An aspartate in one of the target's helices sat at the center of this site, with the starting nanobody's CDR2 loop gathered around it. The target was a tetratricopeptide repeat-containing protein from Enterobacterales, possibly just one domain of it.

Target: MKKKIDTLREYAMNEDWHTAIKLAASFPRLGNEKIAITRAKEALVRPDFQIQLGRNPDLLLAEGIKALRNKYSF

Starting nanobody: QVQLVETGGGLVQAGGSLRLSCATSGFSLSTSSSGWYRQAPGKERELVASIWTFFPNYYADSVKGRFTISRDNAKNTISLEMNSLKPDDTAVYYCNIQDPMDDFVENWGQGTQVTVSS

Co-folded model of the target and the binder:
Amino acid sequence: MKKKIDTLREYAMNEDWHTAIKLAASFPRLGNEKIAITRAKEALVRPDFQIQLGRNPDLLLAEGIKALRNKYSF
Amino acid sequence: QVQLVETGGGLVQAGGSLRLSCATSGFSLSTSSSGWYRQAPGKERELVASIWTFFPNYYADSVKGRFTISRDNAKNTISLEMNSLKPDDTAVYYCNIQDPMDDFVENWGQGTQVTVSS
């Protein structure tokens, strides 16, 4: 059985950031990066909702990817 | 300086079509979010359609299936193809382009009038 962190690293290595964000958002302890990663996941799942709120889903995703890279040293 | 020029508006009968264009300069579209907005007299400006880098194009419910937004990065243009036009689509149409990484003042052109008669 493969650990989730190893799976996450594989997605990041392949630049599959959408899947990486969705997986990381399910982790129980995201620390300081939780808000950025969670908002990025919400943008991936419901981009139209974020747009209707006046948010920029590209920015939300970019900030989540940056947070993911910082937290796990990708 | 970012500059935006909207063209392609006009008077059209209900059921007709128009194609709006937005010429941009001083800015690269490849890293930007882009949208078409409209404002009818006495109403607030509303988002009609937008292009995103990492997400599908967005359309307001009132225009889904009738309007198509597109971007040509080589020509620095954004277009809005409008089909099956209704009198309720009558408004001044504006394009807006914003780099999500750049904190700058709102950039709007002068708009292009679209008038749909019955």

That aspartate was Asp58, counting sequentially along each chain rather than by an antibody numbering scheme. All structures and binding changes here were computed predictions, not experimental observations. Each trial modified the working design, meaning the best one up to that point.

## Trial 1: S28D/S32Y/W52G/M101Y

The binder's Trp52 lay against the target's Ile51, Asn56, Pro57 and Asp58. Binder Met101 grazed target Ala62, while Ser28 and Ser32 in CDR1 had no steady partners.

The variant was predicted to perform far worse than the starting design, with no reliable binding pose. Losing the large ring to glycine was a plausible cause, though the other changes could have contributed.

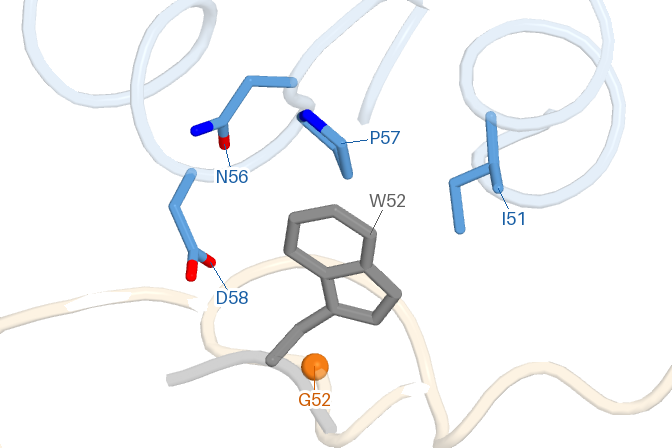
W52G laid onto the earlier pose, with the old side chain gray, the new residue orange, and target Ile51, Asn56, Pro57 and Asp58 blue. Only one of the repeated predictions is pictured each time, with dashes for its possible hydrogen bonds; the text goes by what most predictions agree on, which may be fewer bonds.

## Trial 2: S50I/T53P/F55Y/P100M

Binder Thr53 hydrogen-bonded to target Asp58 through both backbone and side chain, and binder Phe55 nestled among the target's Ala43, Leu44, Pro47, Pro57, Asp58 and Leu61. Binder Ser50 and Pro100 just brushed target Ile51 and Leu59, respectively.

Predicted binding was severely impaired, and no convincing complex emerged. Proline has no backbone NH to offer an aspartate, and tyrosine brought a hydroxyl into greasy surroundings, so either could have hurt.

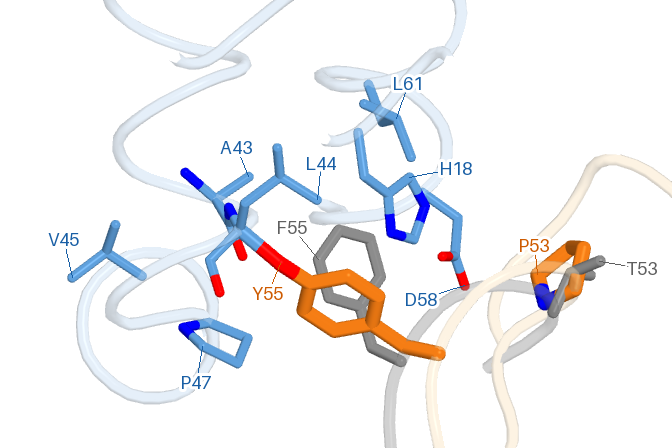
F55Y and T53P beside target Ala43, Leu44, Pro47, Asp58 and Leu61.

## Trial 3: S33A/F55I

Binder Ser33 in CDR1 lightly touched target Asn56, and Phe55 occupied its mostly hydrophobic pocket.

Taking on this pair meant a large predicted loss of binding, with no dependable pose. Branched isoleucine may have filled the pocket less well than a flat ring, but the missing serine hydroxyl could also have mattered.

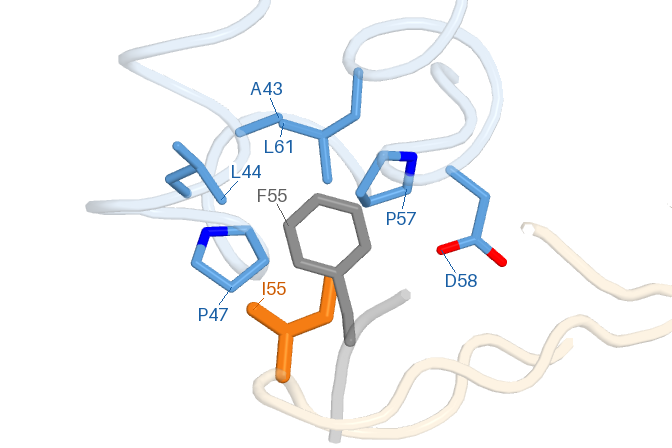
F55I among target Ala43, Leu44, Pro47, Pro57 and Leu61.

## Trial 4: T53H

This change replaced only binder Thr53, with its backbone and side-chain bonds to target Asp58.

The predicted effect was favorable, and T53H joined the working design. His53 kept just the backbone bond. Elsewhere, binder Ser33 gained hydrogen bonds to target Asn56 and Asp58, and binder Asp103 formed a salt bridge with target Lys66. The benefit probably came from the neighboring loops settling differently.

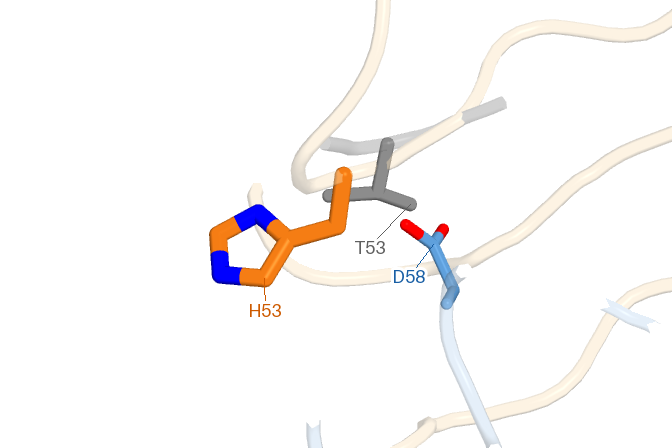
T53H next to target Asp58.

## Trial 5: D103G

Asp103, in the binder's CDR3, held the new salt bridge to target Lys66.

The substitution reduced predicted affinity. Gly103 only skimmed target Leu59, and packing was lost between binder Ser33 and target Asp58, and between binder Trp52 and target Asn56. In this design, the charge pair may have helped hold the loops in place.

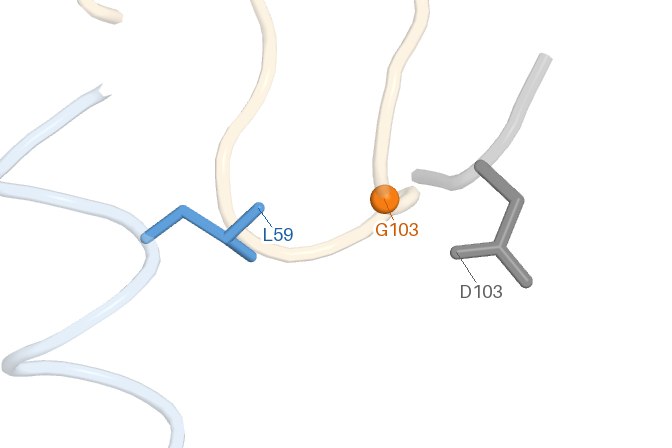
D103G near target Leu59, with the old binder laid onto the new pose.

## Trial 6: Q98E

Binder Gln98 in CDR3 rested against target Leu59.

The Q98E variant did far worse than the working design in the predictions and had no trustworthy pose. Glutamate is almost the same shape as glutamine, which pointed to charge: a carboxylate likely sat poorly beside a leucine and near the target's Asp58.

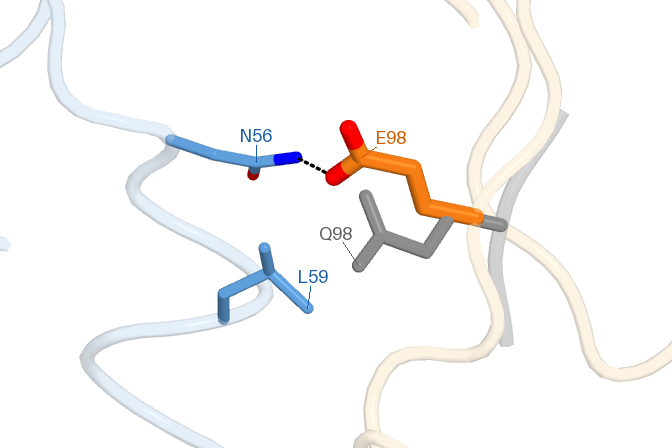
Q98E with target Asn56 and Leu59.

## Trial 7: Q98K

The same Gln98, packed on target Leu59, became positively charged instead.

Modelled binding was impaired, though less severely than with glutamate. Lys98 left Leu59 and made only glancing contact with target Asn56. With both charges disfavored, this spot seemed to suit a neutral side chain.

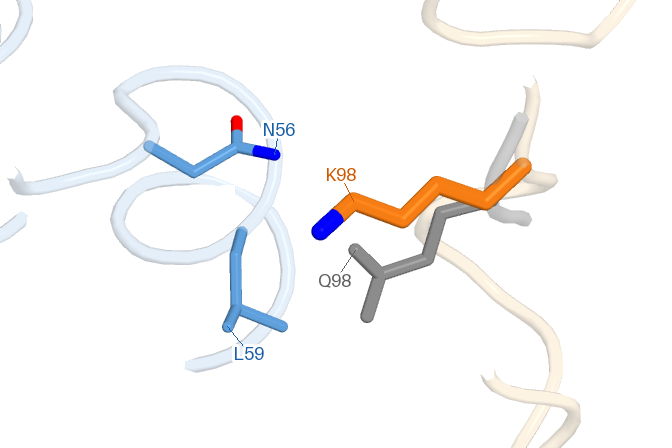
Q98K with target Asn56 and Leu59.

## Trial 8: W52Y/F55R/D102G/D103S

Binder Trp52 covered the target patch around Ile51 and Pro57, and Phe55 filled its pocket. In CDR3, Asp102 barely reached target Lys66, while Asp103 paired with it.

The computed result was a large loss of binding, with no credible pose. Burying arginine among nonpolar residues was the likeliest problem, although the salt-bridging aspartate was removed too.

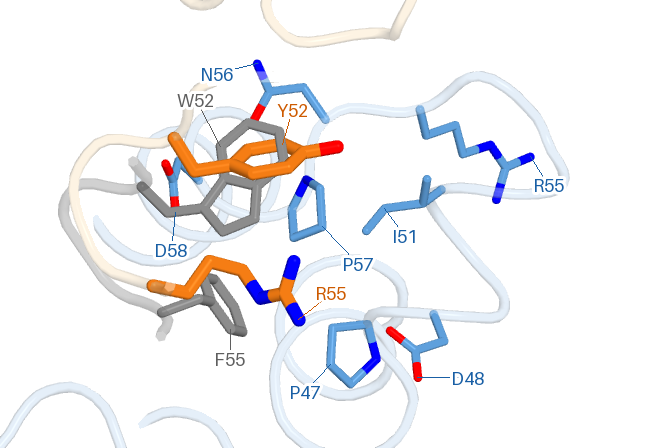
F55R and W52Y near target Pro47, Ile51, Asn56, Pro57 and Asp58.

## Trial 9: F55Y

This change added just a hydroxyl to binder Phe55, the ring enclosed by target residues including Leu44, Pro47 and Leu61.

The prediction was strongly unfavorable, and the variant could not be placed with confidence. The pocket apparently had neither room nor a hydrogen-bonding partner for the hydroxyl. This change alone could have accounted for trial 2.

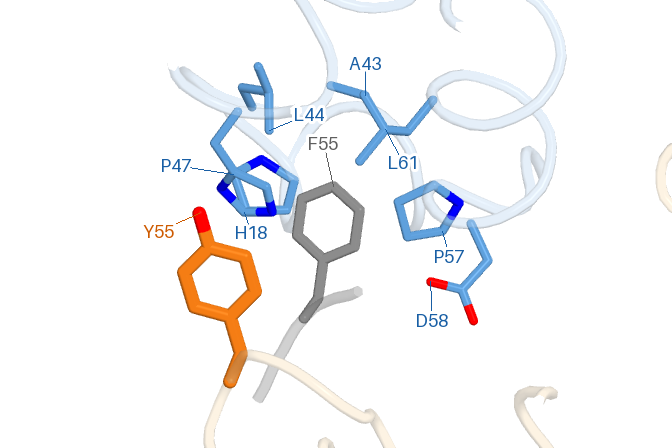
F55Y laid onto the earlier pose, among target Ala43, Leu44, Pro47, Pro57 and Leu61.

## Trial 10: H53K/P100I

Binder His53 made its backbone bond to target Asp58, and binder Pro100 now packed against that same aspartate.

The pair enhanced predicted affinity, and both changes were carried forward. Lys53 retained the backbone bond, Ile100 reached target Leu59 as well as Asp58, and binder Phe104 also settled onto Leu59. The binder gave up Ser33's hydrogen bond to target Asp58, Met101's contact with target Ala62, and Asp103's salt bridge. Better hydrophobic coverage of Leu59 may have outweighed those losses, but neither change was tested alone.

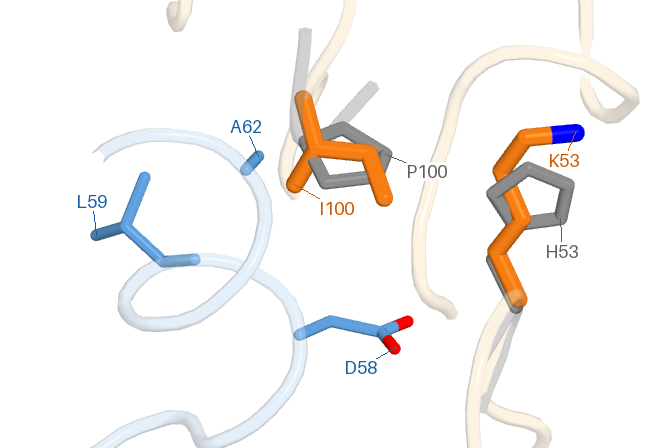
P100I and H53K with target Asp58, Leu59 and Ala62.

## Trial 11: S33T/F54W

Binder Ser33 hydrogen-bonded to target Asn56 and leaned on Asp58. Binder Phe54 made backbone bonds to target His18 and Asp58, with its ring against Asp58, Leu61, Ala62 and Ile65.

This variant was predicted to perform worse than the working design. Both new residues kept the old contacts, and only binder Phe104's packing on target Leu59 disappeared, so the contacts said little about which change was responsible.

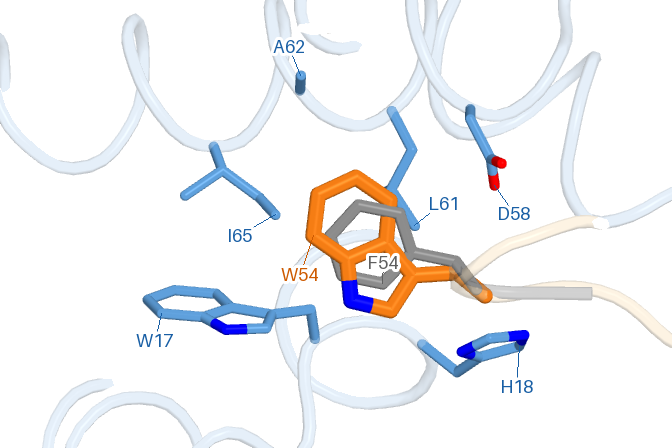
F54W beside target His18, Asp58, Leu61, Ala62 and Ile65.

## Trial 12: S33T

Here binder Ser33, bonded to target Asn56 and touching Asp58, was changed by itself.

Predicted binding was impaired. Thr33 hydrogen-bonded to Asp58 instead of Asn56, and binder Ile100 slipped off target Leu59. The added methyl may have crowded the neighboring CDR3, which would also explain trial 11 without implicating tryptophan.

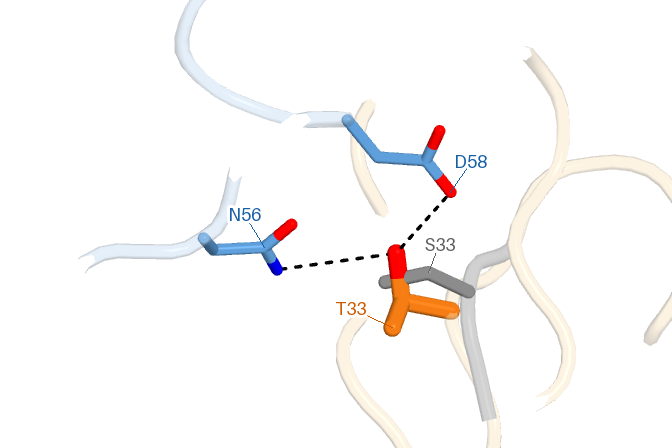
S33T with target Asn56 and Asp58.

## Trial 13: K53P/F54G/Y58L/I100L

Binder Lys53 and Phe54 both made backbone bonds to target Asp58, with the Phe54 ring on the helix around Leu61. The binder's Tyr58 touched target Ile51, and its Ile100 covered target Asp58 and Leu59.

Together these changes brought a large predicted loss of binding and left no reliable pose. Removing a backbone donor and the adjacent ring probably undid the grip on Asp58, though blame could not be assigned individually.

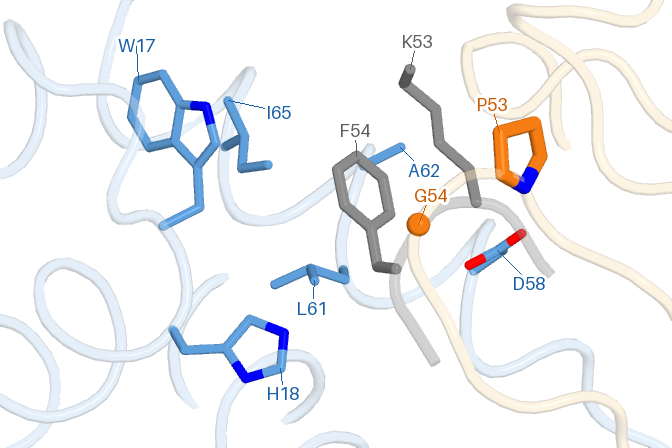
F54G and K53P laid onto the earlier pose, near target His18, Asp58, Leu61 and Ile65.

## Trial 14: W52F/Y58L

Binder Trp52 spanned target Ile51, Asn56, Pro57 and Asp58, and binder Tyr58 shared Ile51 with it.

The computed effect was strongly unfavorable, although a pose survived. Phe52 kept its contacts except Asn56, and Leu58 still touched Ile51. Binder Gln98 gained a hydrogen bond to target Asn56, while binder Phe54 lost target Ile65. These modest shifts did not explain so large a drop.

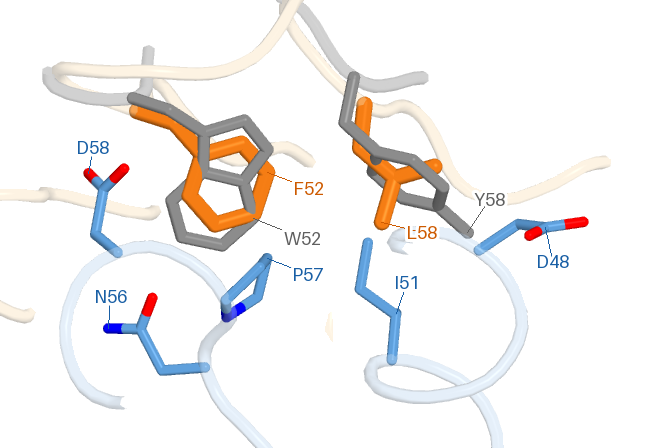
W52F and Y58L with target Asp48, Ile51, Asn56, Pro57 and Asp58.

## Trial 15: W52Y

Binder Trp52, on that same patch from target Ile51 to Asp58, was replaced alone.

The substitution was roughly neutral for predicted affinity, and the working design kept tryptophan. Tyr52 touched Ile51, Pro57 and Asp58 but not Asn56. Binder Tyr58 gained target Asp48, while binder Phe54 lost target Ile65 and its bond to His18. Since Tyr52 had the same partners as Phe52, trial 14's drop more likely reflected Y58L or phenylalanine's lack of a polar group.

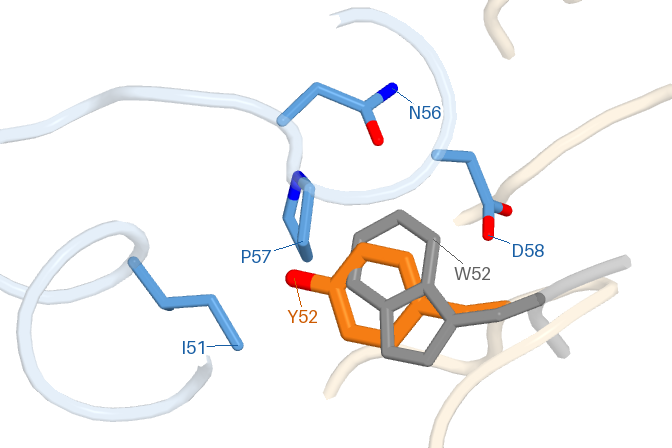
W52Y against target Ile51, Asn56, Pro57 and Asp58.

## Trial 16: W52Y/F54W/D103G/F104S

Binder Trp52 and Phe54 flanked target Asp58, with Phe54 also reaching His18, Leu61, Ala62 and Ile65. Binder Asp103 no longer had a steady partner, and Phe104 lay on target Leu59.

The variant was predicted to outperform the working design, and all its changes were kept. Tyr52 packed as in trial 15. Trp54 kept the old ring's contacts and the backbone bond to Asp58, but not the bond to His18. Gly103 grazed Leu59, and Ser104 had no steady contact. Binder Ser33 traded packing on Asp58 for a hydrogen bond, binder Tyr58 added target Asp48 and Gln52, and binder Ile100 lost Leu59.

No single change could be credited. Unlike in trial 5, D103G had no salt bridge to break, which may have made it tolerable.

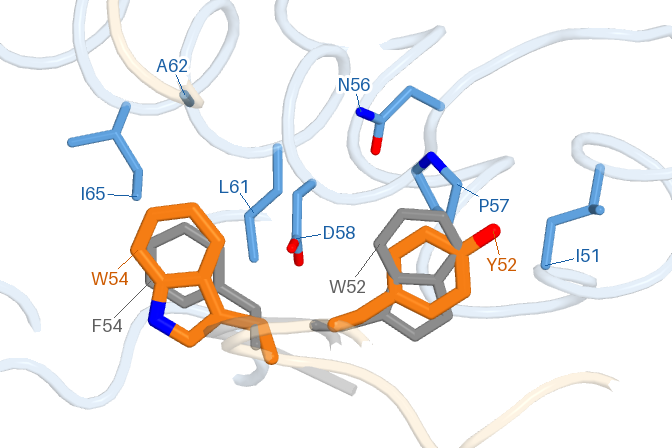
F54W and W52Y with target Ile51, Pro57, Asp58, Leu61, Ala62 and Ile65.

## The overall design

Trial 16 gave the best design, carrying W52Y/T53K/F54W/P100I/D103G/F104S relative to the start. Its interface was confidently modelled, and its predicted binding was far better than the original's.

Final nanobody: QVQLVETGGGLVQAGGSLRLSCATSGFSLSTSSSGWYRQAPGKERELVASIYKWFPNYYADSVKGRFTISRDNAKNTISLEMNSLKPDDTAVYYCNIQDIMDGSVENWGQGTQVTVSS

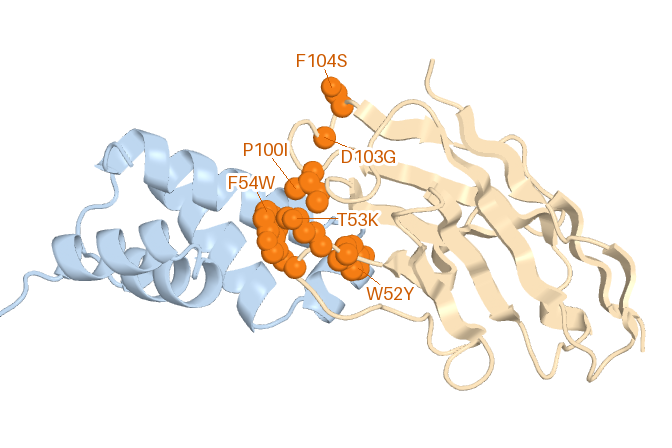
The final complex, with the target pale blue, the binder pale orange, and side chains differing from the start as orange spheres.

## What this target wanted

The predictions favored a binder that surrounded target Asp58, with backbone hydrogen bonds from positions 53 and 54, a small serine at 33 bonding to both it and Asn56, and isoleucine at 100 packed alongside. Histidine and lysine both served at binder position 53, where the backbone bond was the constant.

Aromatic binder residues carried the rest: Phe55 in the pocket lined by target Leu44, Pro47 and Leu61; tryptophan or tyrosine at 52 over Ile51 and Pro57; phenylalanine or tryptophan at 54 against Leu61, Ala62 and Ile65; and Tyr58 on Asp48, Ile51 and Gln52. Neutral Gln98 was preferred near target Asn56, while the salt bridge to target Lys66 was ultimately dispensable.

The clearest things to avoid in the binder were tyrosine at 55, either charge at 98 and threonine at 33. Other replacements at 55, proline at 53, glycine at 52 or 54, and leucine at 58 were also suspect, though they appeared only in combinations.